A tyrosine, presenting its broad ring and polar tip from one of the target's helices, was the landmark of this site. The target was Sus1, a subunit of the SAGA complex from Schizosaccharomyces, and the binder was a 76-residue minibinder with four helices. All structures and binding effects described here were computed, not measured.

Target sequence: MYDLIFSTKMTTEKIVEQLYETGDYERLANELEYKLESCGWTTQLRDYTRGIVNSDSKIDFQKLYESALQSATESIPDSVKMDLLKDIKTCVLKLANPPESANGGNKM

Starting binder: QSFTEAMLALLEELDEVDEDDEEAQDEIEEKRNKLAAANGKSIETVMTAFALFRFMRSLYKKAGGSMKGLIELLRQ

Modelled complex:
């Protein structure tokens, strides 16, 4: 039953909307930032952006941001990515956790 | 392309918000997240973009709130 929602291809847009609605988006994002900093991602990203700026003295913010986003996305450790996906799944399943056949929910 | 233009508009919107008003900044971040999600980005990409935004905001503030200062900060 709970797999029904997960297996029915929730879109990223619905997931994001749900996470914001429940207040989980900010919490999950803060946890992601902590893990990324702990594994050195933040330092690697800073070094990468420094390299870009040093090689293109006329770069504007848009190009810098776009270049940094590609590097940021490619450099996330698989373990951090999997932790994030597991946490998101948990949040989605909690909201979608059906009172399925839980007609006897009064038992304690 | 239109995604890039929309993201730039949100960054310009951010420039008009008081740098001490983090709640207003977070509303702009929420718009960015929803825009990315509406543009077919994976949830991993959307959450990474959020982390990058906060990283860039931190650097931008350290640099005195200007692109020129940001470039100087990143060079050394």
């Amino acid at each position: 039953m709970y797999d029904l929602i997960f297996s029915t291809k929730m879109t990223t847009e619905k997931i994001v909307e749900q996470l914001y609605e429940t207040g989980d988006y900010e919490r999950l994002a803060n946890e992601l930032e902590y893990k990324l900093e702990s594994c050195g991602w933040t330092t690697q990203l800073r070094d990468y952006t420094r390299g870009i700026v040093n090689s293109d003295s006329k770069i504007d913010f848009q190009k810098l941001y776009e270049s940094a986003l590609q590097s940021a996305t490619e450099s996330i450790p698989d373990s951090v990515k999997m932790d994030l996906l597991k946490d998101i799944k948990t949040c989605v399943l909690k909201l979608a956790n059906p009172p399925e056949s839980a007609n006897g929910g009064n038992k304690m | 392309q239109s995604f890039t233009e929309a993201m730039l508009a949100l960054l310009e919107e951010l420039d008009e918000v008081d740098e001490d008003d983090e709640e207003a900044q977070d509303e702009i971040e929420e718009k960015r997240n929803k825009l990315a999600a509406a543009n077919g980005k994976s949830i991993e990409t959307v959450m990474t973009a959020f982390a990058l935004f906060r990283f860039m905001r931190s650097l931008y503030k350290k640099a005195g709130g200007s692109m020129k200062g940001l470039i100087e900060l990143l060079r050394q």

That tyrosine was the target's Y65. The binder's helix 3 ran along the site from I15 and I88 to Y65, helix 1 lay beside Q62, helix 2 faced Y20 and Y25, and helix 4 rested against V53 and F61. Each step was compared with the parent sequence, meaning the best design up to that point.

## Step 1: L74A

With L74A, the binder was predicted to bind the target much less strongly. In the parent sequence, this helix 4 leucine lay against the target's T49 and V53, and its backbone hydrogen-bonded to R50. With alanine, the complex could not be modelled reliably. A lone methyl group probably fell short of the surface that leucine had covered. The change was dropped.

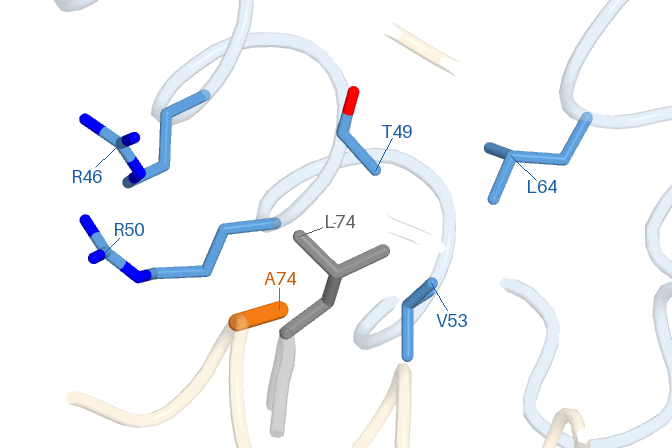
Binder change L74A near target T49, R50 and V53, with the old side chain gray, the new one orange and target residues blue. Only one of the repeated predictions is pictured each time, with dashes for its possible hydrogen bonds; the text goes by what most predictions agree on, which may be fewer bonds.

## Step 2: L8I and L52F

In the variant with L8I and L52F, predicted recognition of the target was far better. On helix 1, L8 had only grazed the target's Q62, whereas isoleucine nestled against F61, Q62 and Y65. On helix 3, phenylalanine kept leucine's contacts with the target's L45, Y65, A68 and L69 and also reached A72, as suits a larger nonpolar group in a greasy pocket. The binder's E29 also no longer sat close to the like-charged target E26. The gain could not be divided between the changes, and both entered the parent sequence.

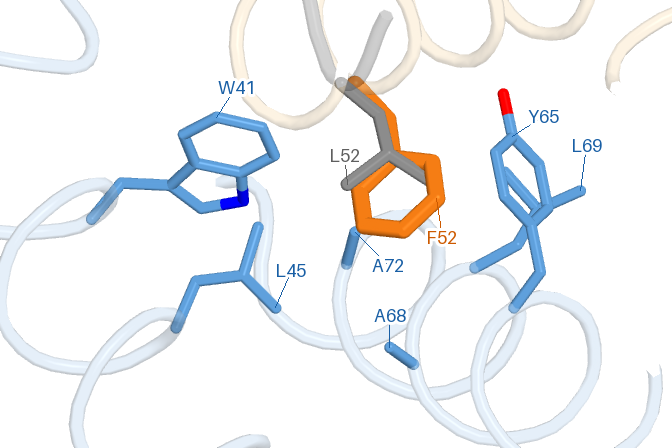
Binder change L52F among target L45, Y65, A68, L69 and A72.

## Step 3: N33D

Think of N33D as an upgrade to predicted binding. The helix 2 asparagine had hydrogen-bonded to the target's Y20 and Y25 in the starting model, but in the current parent sequence it merely brushed V16 and Y20. Aspartate lay against both tyrosines and restored those bonds. A carboxylate is a good acceptor for tyrosine hydroxyls, which likely explained the gain. D33 was carried forward.

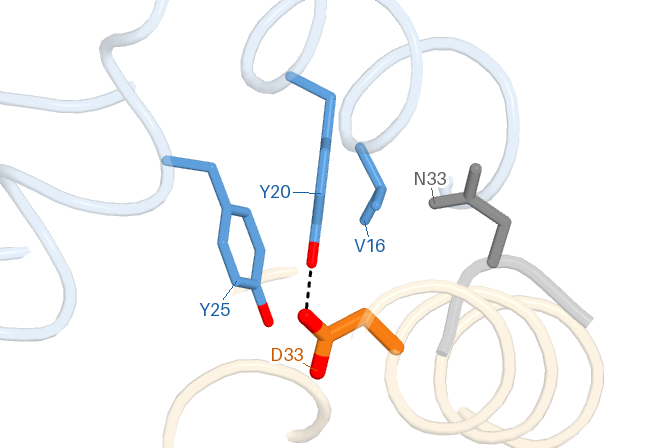
Binder change N33D near target V16, Y20 and Y25, with the old binder laid onto the new pose.

## Step 4: T4L and L74D

On this prediction, T4L with L74D made binding far weaker. The binder's T4, on helix 1, had touched the target's Q62, Y65 and E66, while L74 had covered T49, R50 and V53. The variant yielded no trustworthy pose. Aspartate put a charge where a nonpolar side chain had packed, a plausible cause given step 1, although T4L may have contributed. Neither was kept.

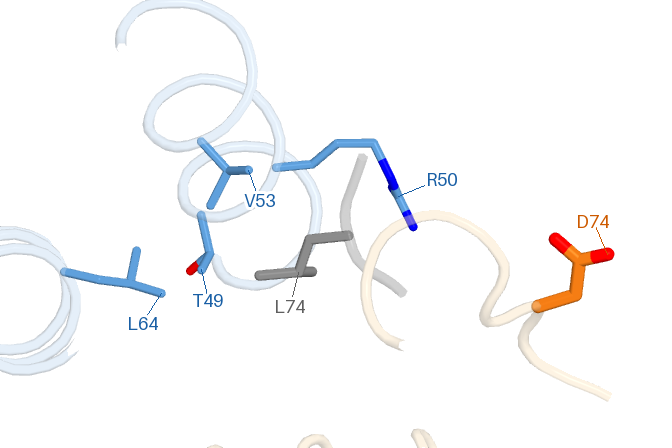
Binder change L74D near target T49, R50 and V53, with the variant laid onto the earlier design's pose.

## Step 5: E30W and F52W

E30W with F52W left the binder, by computation, far less potent at binding than the parent sequence. On helix 2, W30 kept glutamate's contact with the target's Y20 and added E17. W52 touched the same pocket residues as phenylalanine, while the binder's L74 lost its packing against R50. The bulkier indole may have strained the pocket, but the contacts did not settle which change was responsible. Both were discarded.

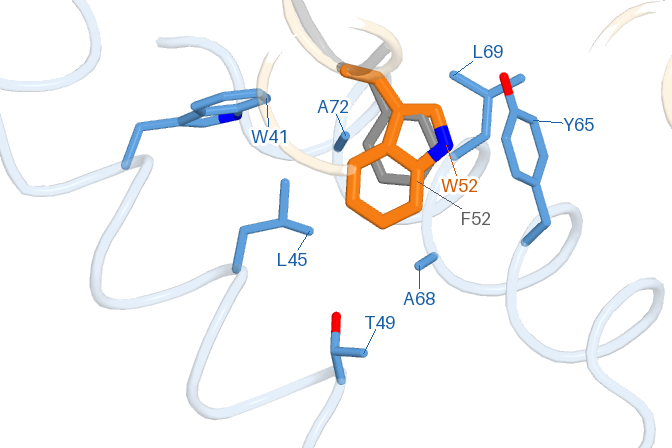
Binder change F52W among target W41, L45, Y65, L69 and A72.

## Step 6: I43K and F55Y

Edited by I43K and F55Y, the binder was expected to bind much less strongly. Both positions lay on helix 3, where I43 had rested on the target's I15 and I88, and F55 on T42, L45 and R46. No dependable complex emerged. Lysine brought a charge to a hydrophobic patch and tyrosine added a hydroxyl to a packed ring, so either could have been costly. The parent sequence stood.

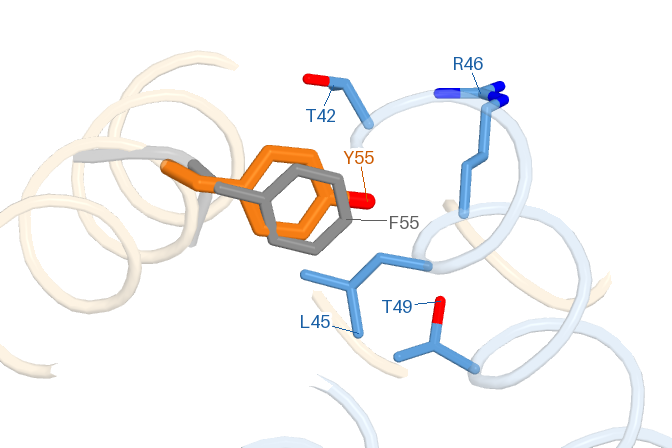
Binder change F55Y near target T42, L45, R46 and T49.

## Step 7: I8L and F53V

With I8L and F53V, modelled recognition was far poorer. Leucine at binder position 8 touched F61, Q62 and Y65 just as isoleucine had, and helix 3 position 53 only skimmed Y65 before and after. These contacts did not explain the loss. Elsewhere, some contacts formed and others vanished, including the binder's T4 against Y65, so the smaller valine or the differently branched leucine may have shifted the helices. Both changes were rejected.

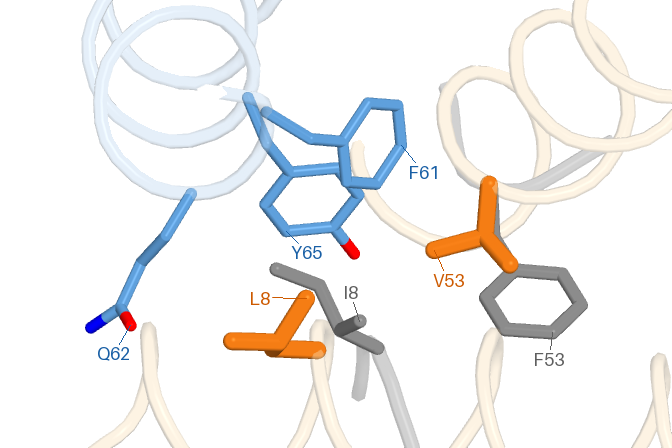
Binder changes I8L and F53V near target F61, Q62 and Y65.

## Step 8: F52Y

F52Y amounted to a large downgrade in predicted binding. Tyrosine kept phenylalanine's pocket contacts and even hydrogen-bonded to the backbone of the target's Y65 and L69. However, the binder's T48 lost T73, and its F50 lost Y25 and E33. Burying a hydroxyl means stripping away its water, and the new bonds apparently did not repay that cost or the disturbed packing along helix 3. F52 stayed.

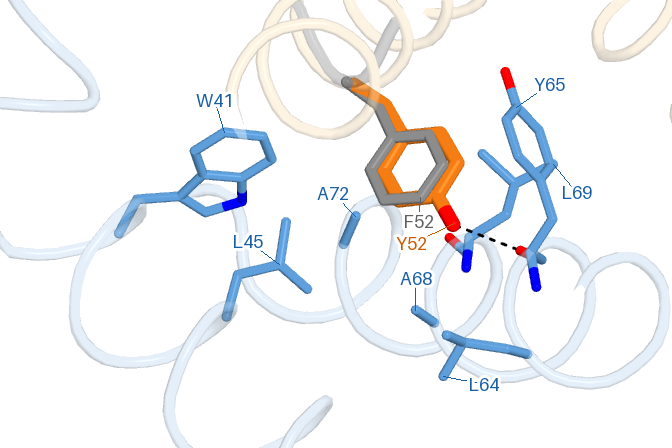
Binder change F52Y among target L45, Y65, A68, L69 and A72.

## Step 9: M56G

According to the prediction, M56G made binding much weaker. This helix 3 methionine had lain against the target's F61 and Y65, whereas glycine made no lasting contact. The binder's A37, F50 and I71 lost contacts too. Glycine probably left a gap beside the aromatic rings, and its flexibility may have loosened the helix. Methionine was retained.

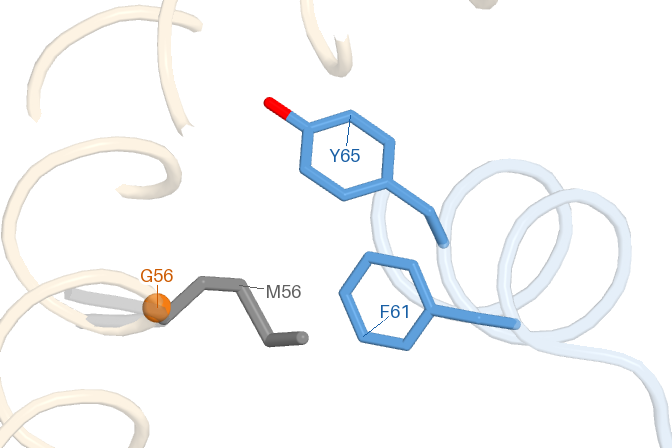
Binder change M56G beside target F61 and Y65.

## Step 10: E30M and F52Y

The pair E30M and F52Y rendered the binder less potent than the parent sequence in the prediction. M30 leaned on the target's Y20 as glutamate had, and Y52 again bonded to the backbone of Y65 and L69. The loss was milder than with F52Y alone, so methionine may have offset part of it, although its own contacts did not show how. Neither change was adopted.

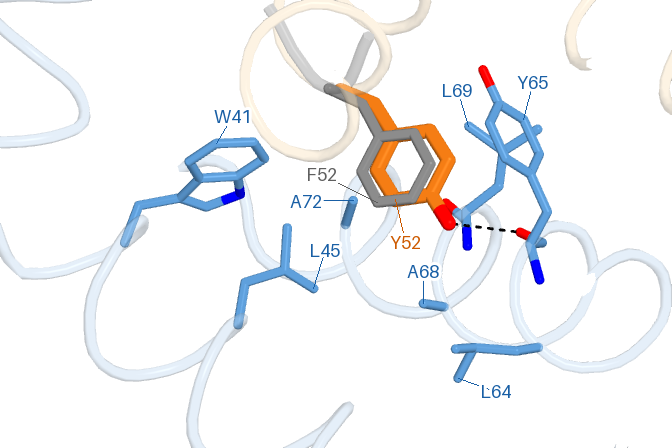
Binder change F52Y near target L45, Y65 and L69, in the variant also carrying E30M.

## Step 11: M67Q

Once edited by M67Q, the binder was predicted to bind more strongly. Both side chains at this helix 4 position lay against the target's F61, and the binder's F50 lost contact with E33, so the contacts offered no clear reason. If the position was partly exposed, glutamine could have covered the ring while offering its amide to water. Q67 joined the parent sequence.

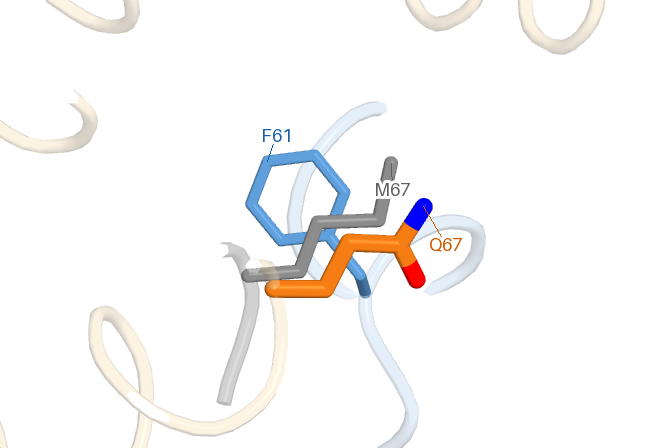
Binder change M67Q beside target F61.

## Step 12: T48I

In the T48I variant, computed recognition was essentially intact. Threonine and isoleucine, both branched close to the backbone, met the target's T73 and I76 from helix 3. The binder's S2 gained a hydrogen bond to Q62 and its F50 regained E33, without evident benefit. The threonine hydroxyl therefore seemed dispensable, but the parent sequence kept T48.

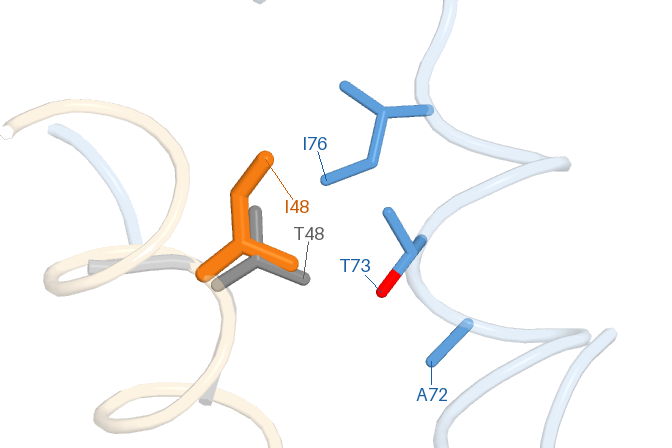
Binder change T48I near target A72, T73 and I76.

## Step 13: L74F and R75Q

Think of L74F with R75Q as a downgrade to expected binding. On helix 4, F74 preserved leucine's contacts with the target's T49, R50 and V53. R75 had lain along V53 and S57 and hydrogen-bonded to the backbone of D56 and S57, whereas the shorter glutamine only just reached N54. The binder's I71 also lost I59. Losing arginine's hold on the target loop was a likely cause, though the bulkier F74 could have shared responsibility. Both were set aside.

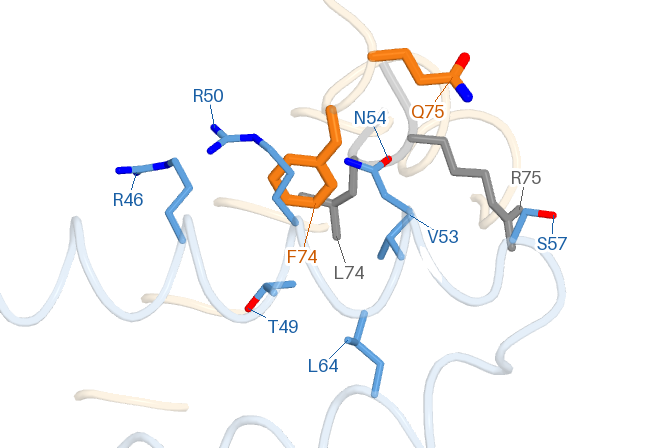
Binder changes L74F and R75Q near target T49, R50, V53, N54 and S57.

## Step 14: E30Q

On this prediction, E30Q made binding no different to speak of. Glutamine rested on the target's Y20 as glutamate had, and the binder's F50 regained E33. The two side chains are nearly the same shape, suggesting that the charge mattered little at this helix 2 position. The parent sequence was unchanged.

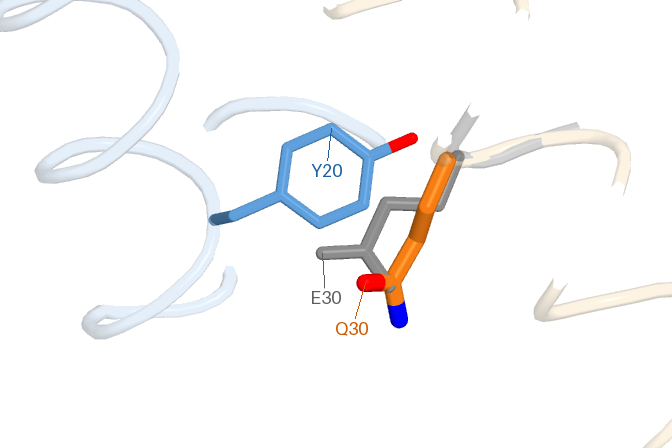
Binder change E30Q beside target Y20.

## Step 15: E5L and I43T

E5L with I43T was computed to make the binder far less potent than the parent sequence. On helix 1, L5 touched the target's Q62 as glutamate had, and T43 still met I15 and I88. The contacts alone did not account for the drop. Threonine is smaller and more polar than isoleucine and probably suited that greasy patch poorly, but leucine beside polar Q62 may also have hurt. Neither was carried forward.

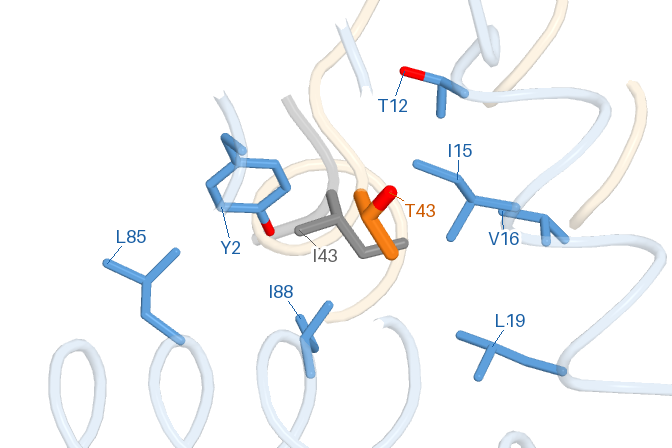
Binder change I43T near target I15, V16, L85 and I88.

## Step 16: I43M and F50M

With I43M and F50M, the binder was predicted to bind more strongly. M43 kept the target's I15 and I88 and extended to T12 and V16, while M50, further along helix 3, lay on A29 as phenylalanine had. A longer, flexible nonpolar chain plausibly filled the patch around position 43 better, though neither change was tested alone. Both were kept.

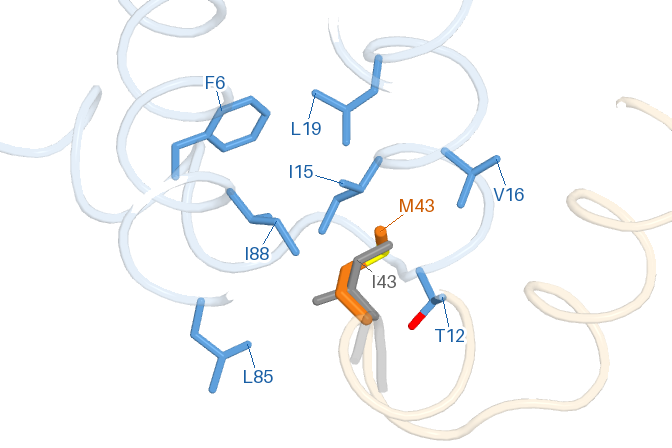
Binder change I43M among target T12, I15, V16 and I88.

## The resulting design

The best design carried L8I, N33D, I43M, F50M, L52F and M67Q. Its predicted binding was far better than that of the starting binder, and its interface was modelled with confidence.

Final binder: QSFTEAMIALLEELDEVDEDDEEAQDEIEEKRDKLAAANGKSMETVMTAMAFFRFMRSLYKKAGGSQKGLIELLRQ

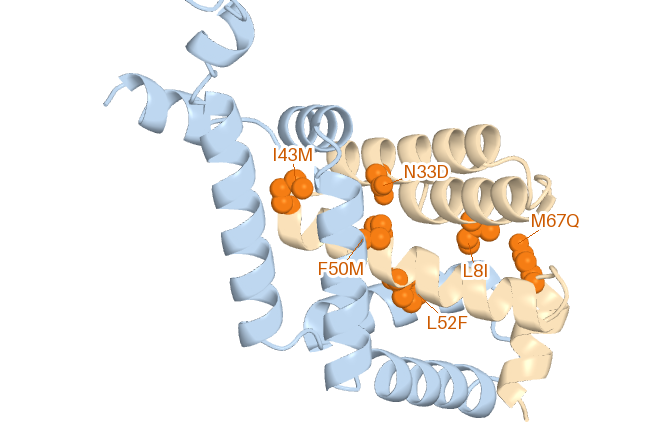
The whole final complex, with the target pale blue, the binder pale orange and side chains that differ from the start as orange spheres.

## What this target wants

The predictions favored a largely nonpolar face on binder helix 3: phenylalanine at 52 in the pocket lined by target L45, Y65, A68, L69 and A72, methionine at 56 against F61 and Y65, and probably methionine at 43 against I15 and I88. The binder's M47 and F55 completed this face, with I8 and L74 packing from neighboring helices.

Polar groups were favored where they had suitable partners, notably aspartate at binder position 33 for target Y20 and Y25, and probably arginine at 75 for the loop backbone at S57. Glutamine was preferred to methionine at 67, while positions 30 and 48 each tolerated a similarly shaped replacement.

The predictions argued against stripping the side chains at 56 or 74 and against adding a hydroxyl at 52, even one that formed hydrogen bonds. Less certainly, because they came in pairs with other changes, tryptophan at 52, aspartate at 74, and polar or charged residues at 43 were also disfavored.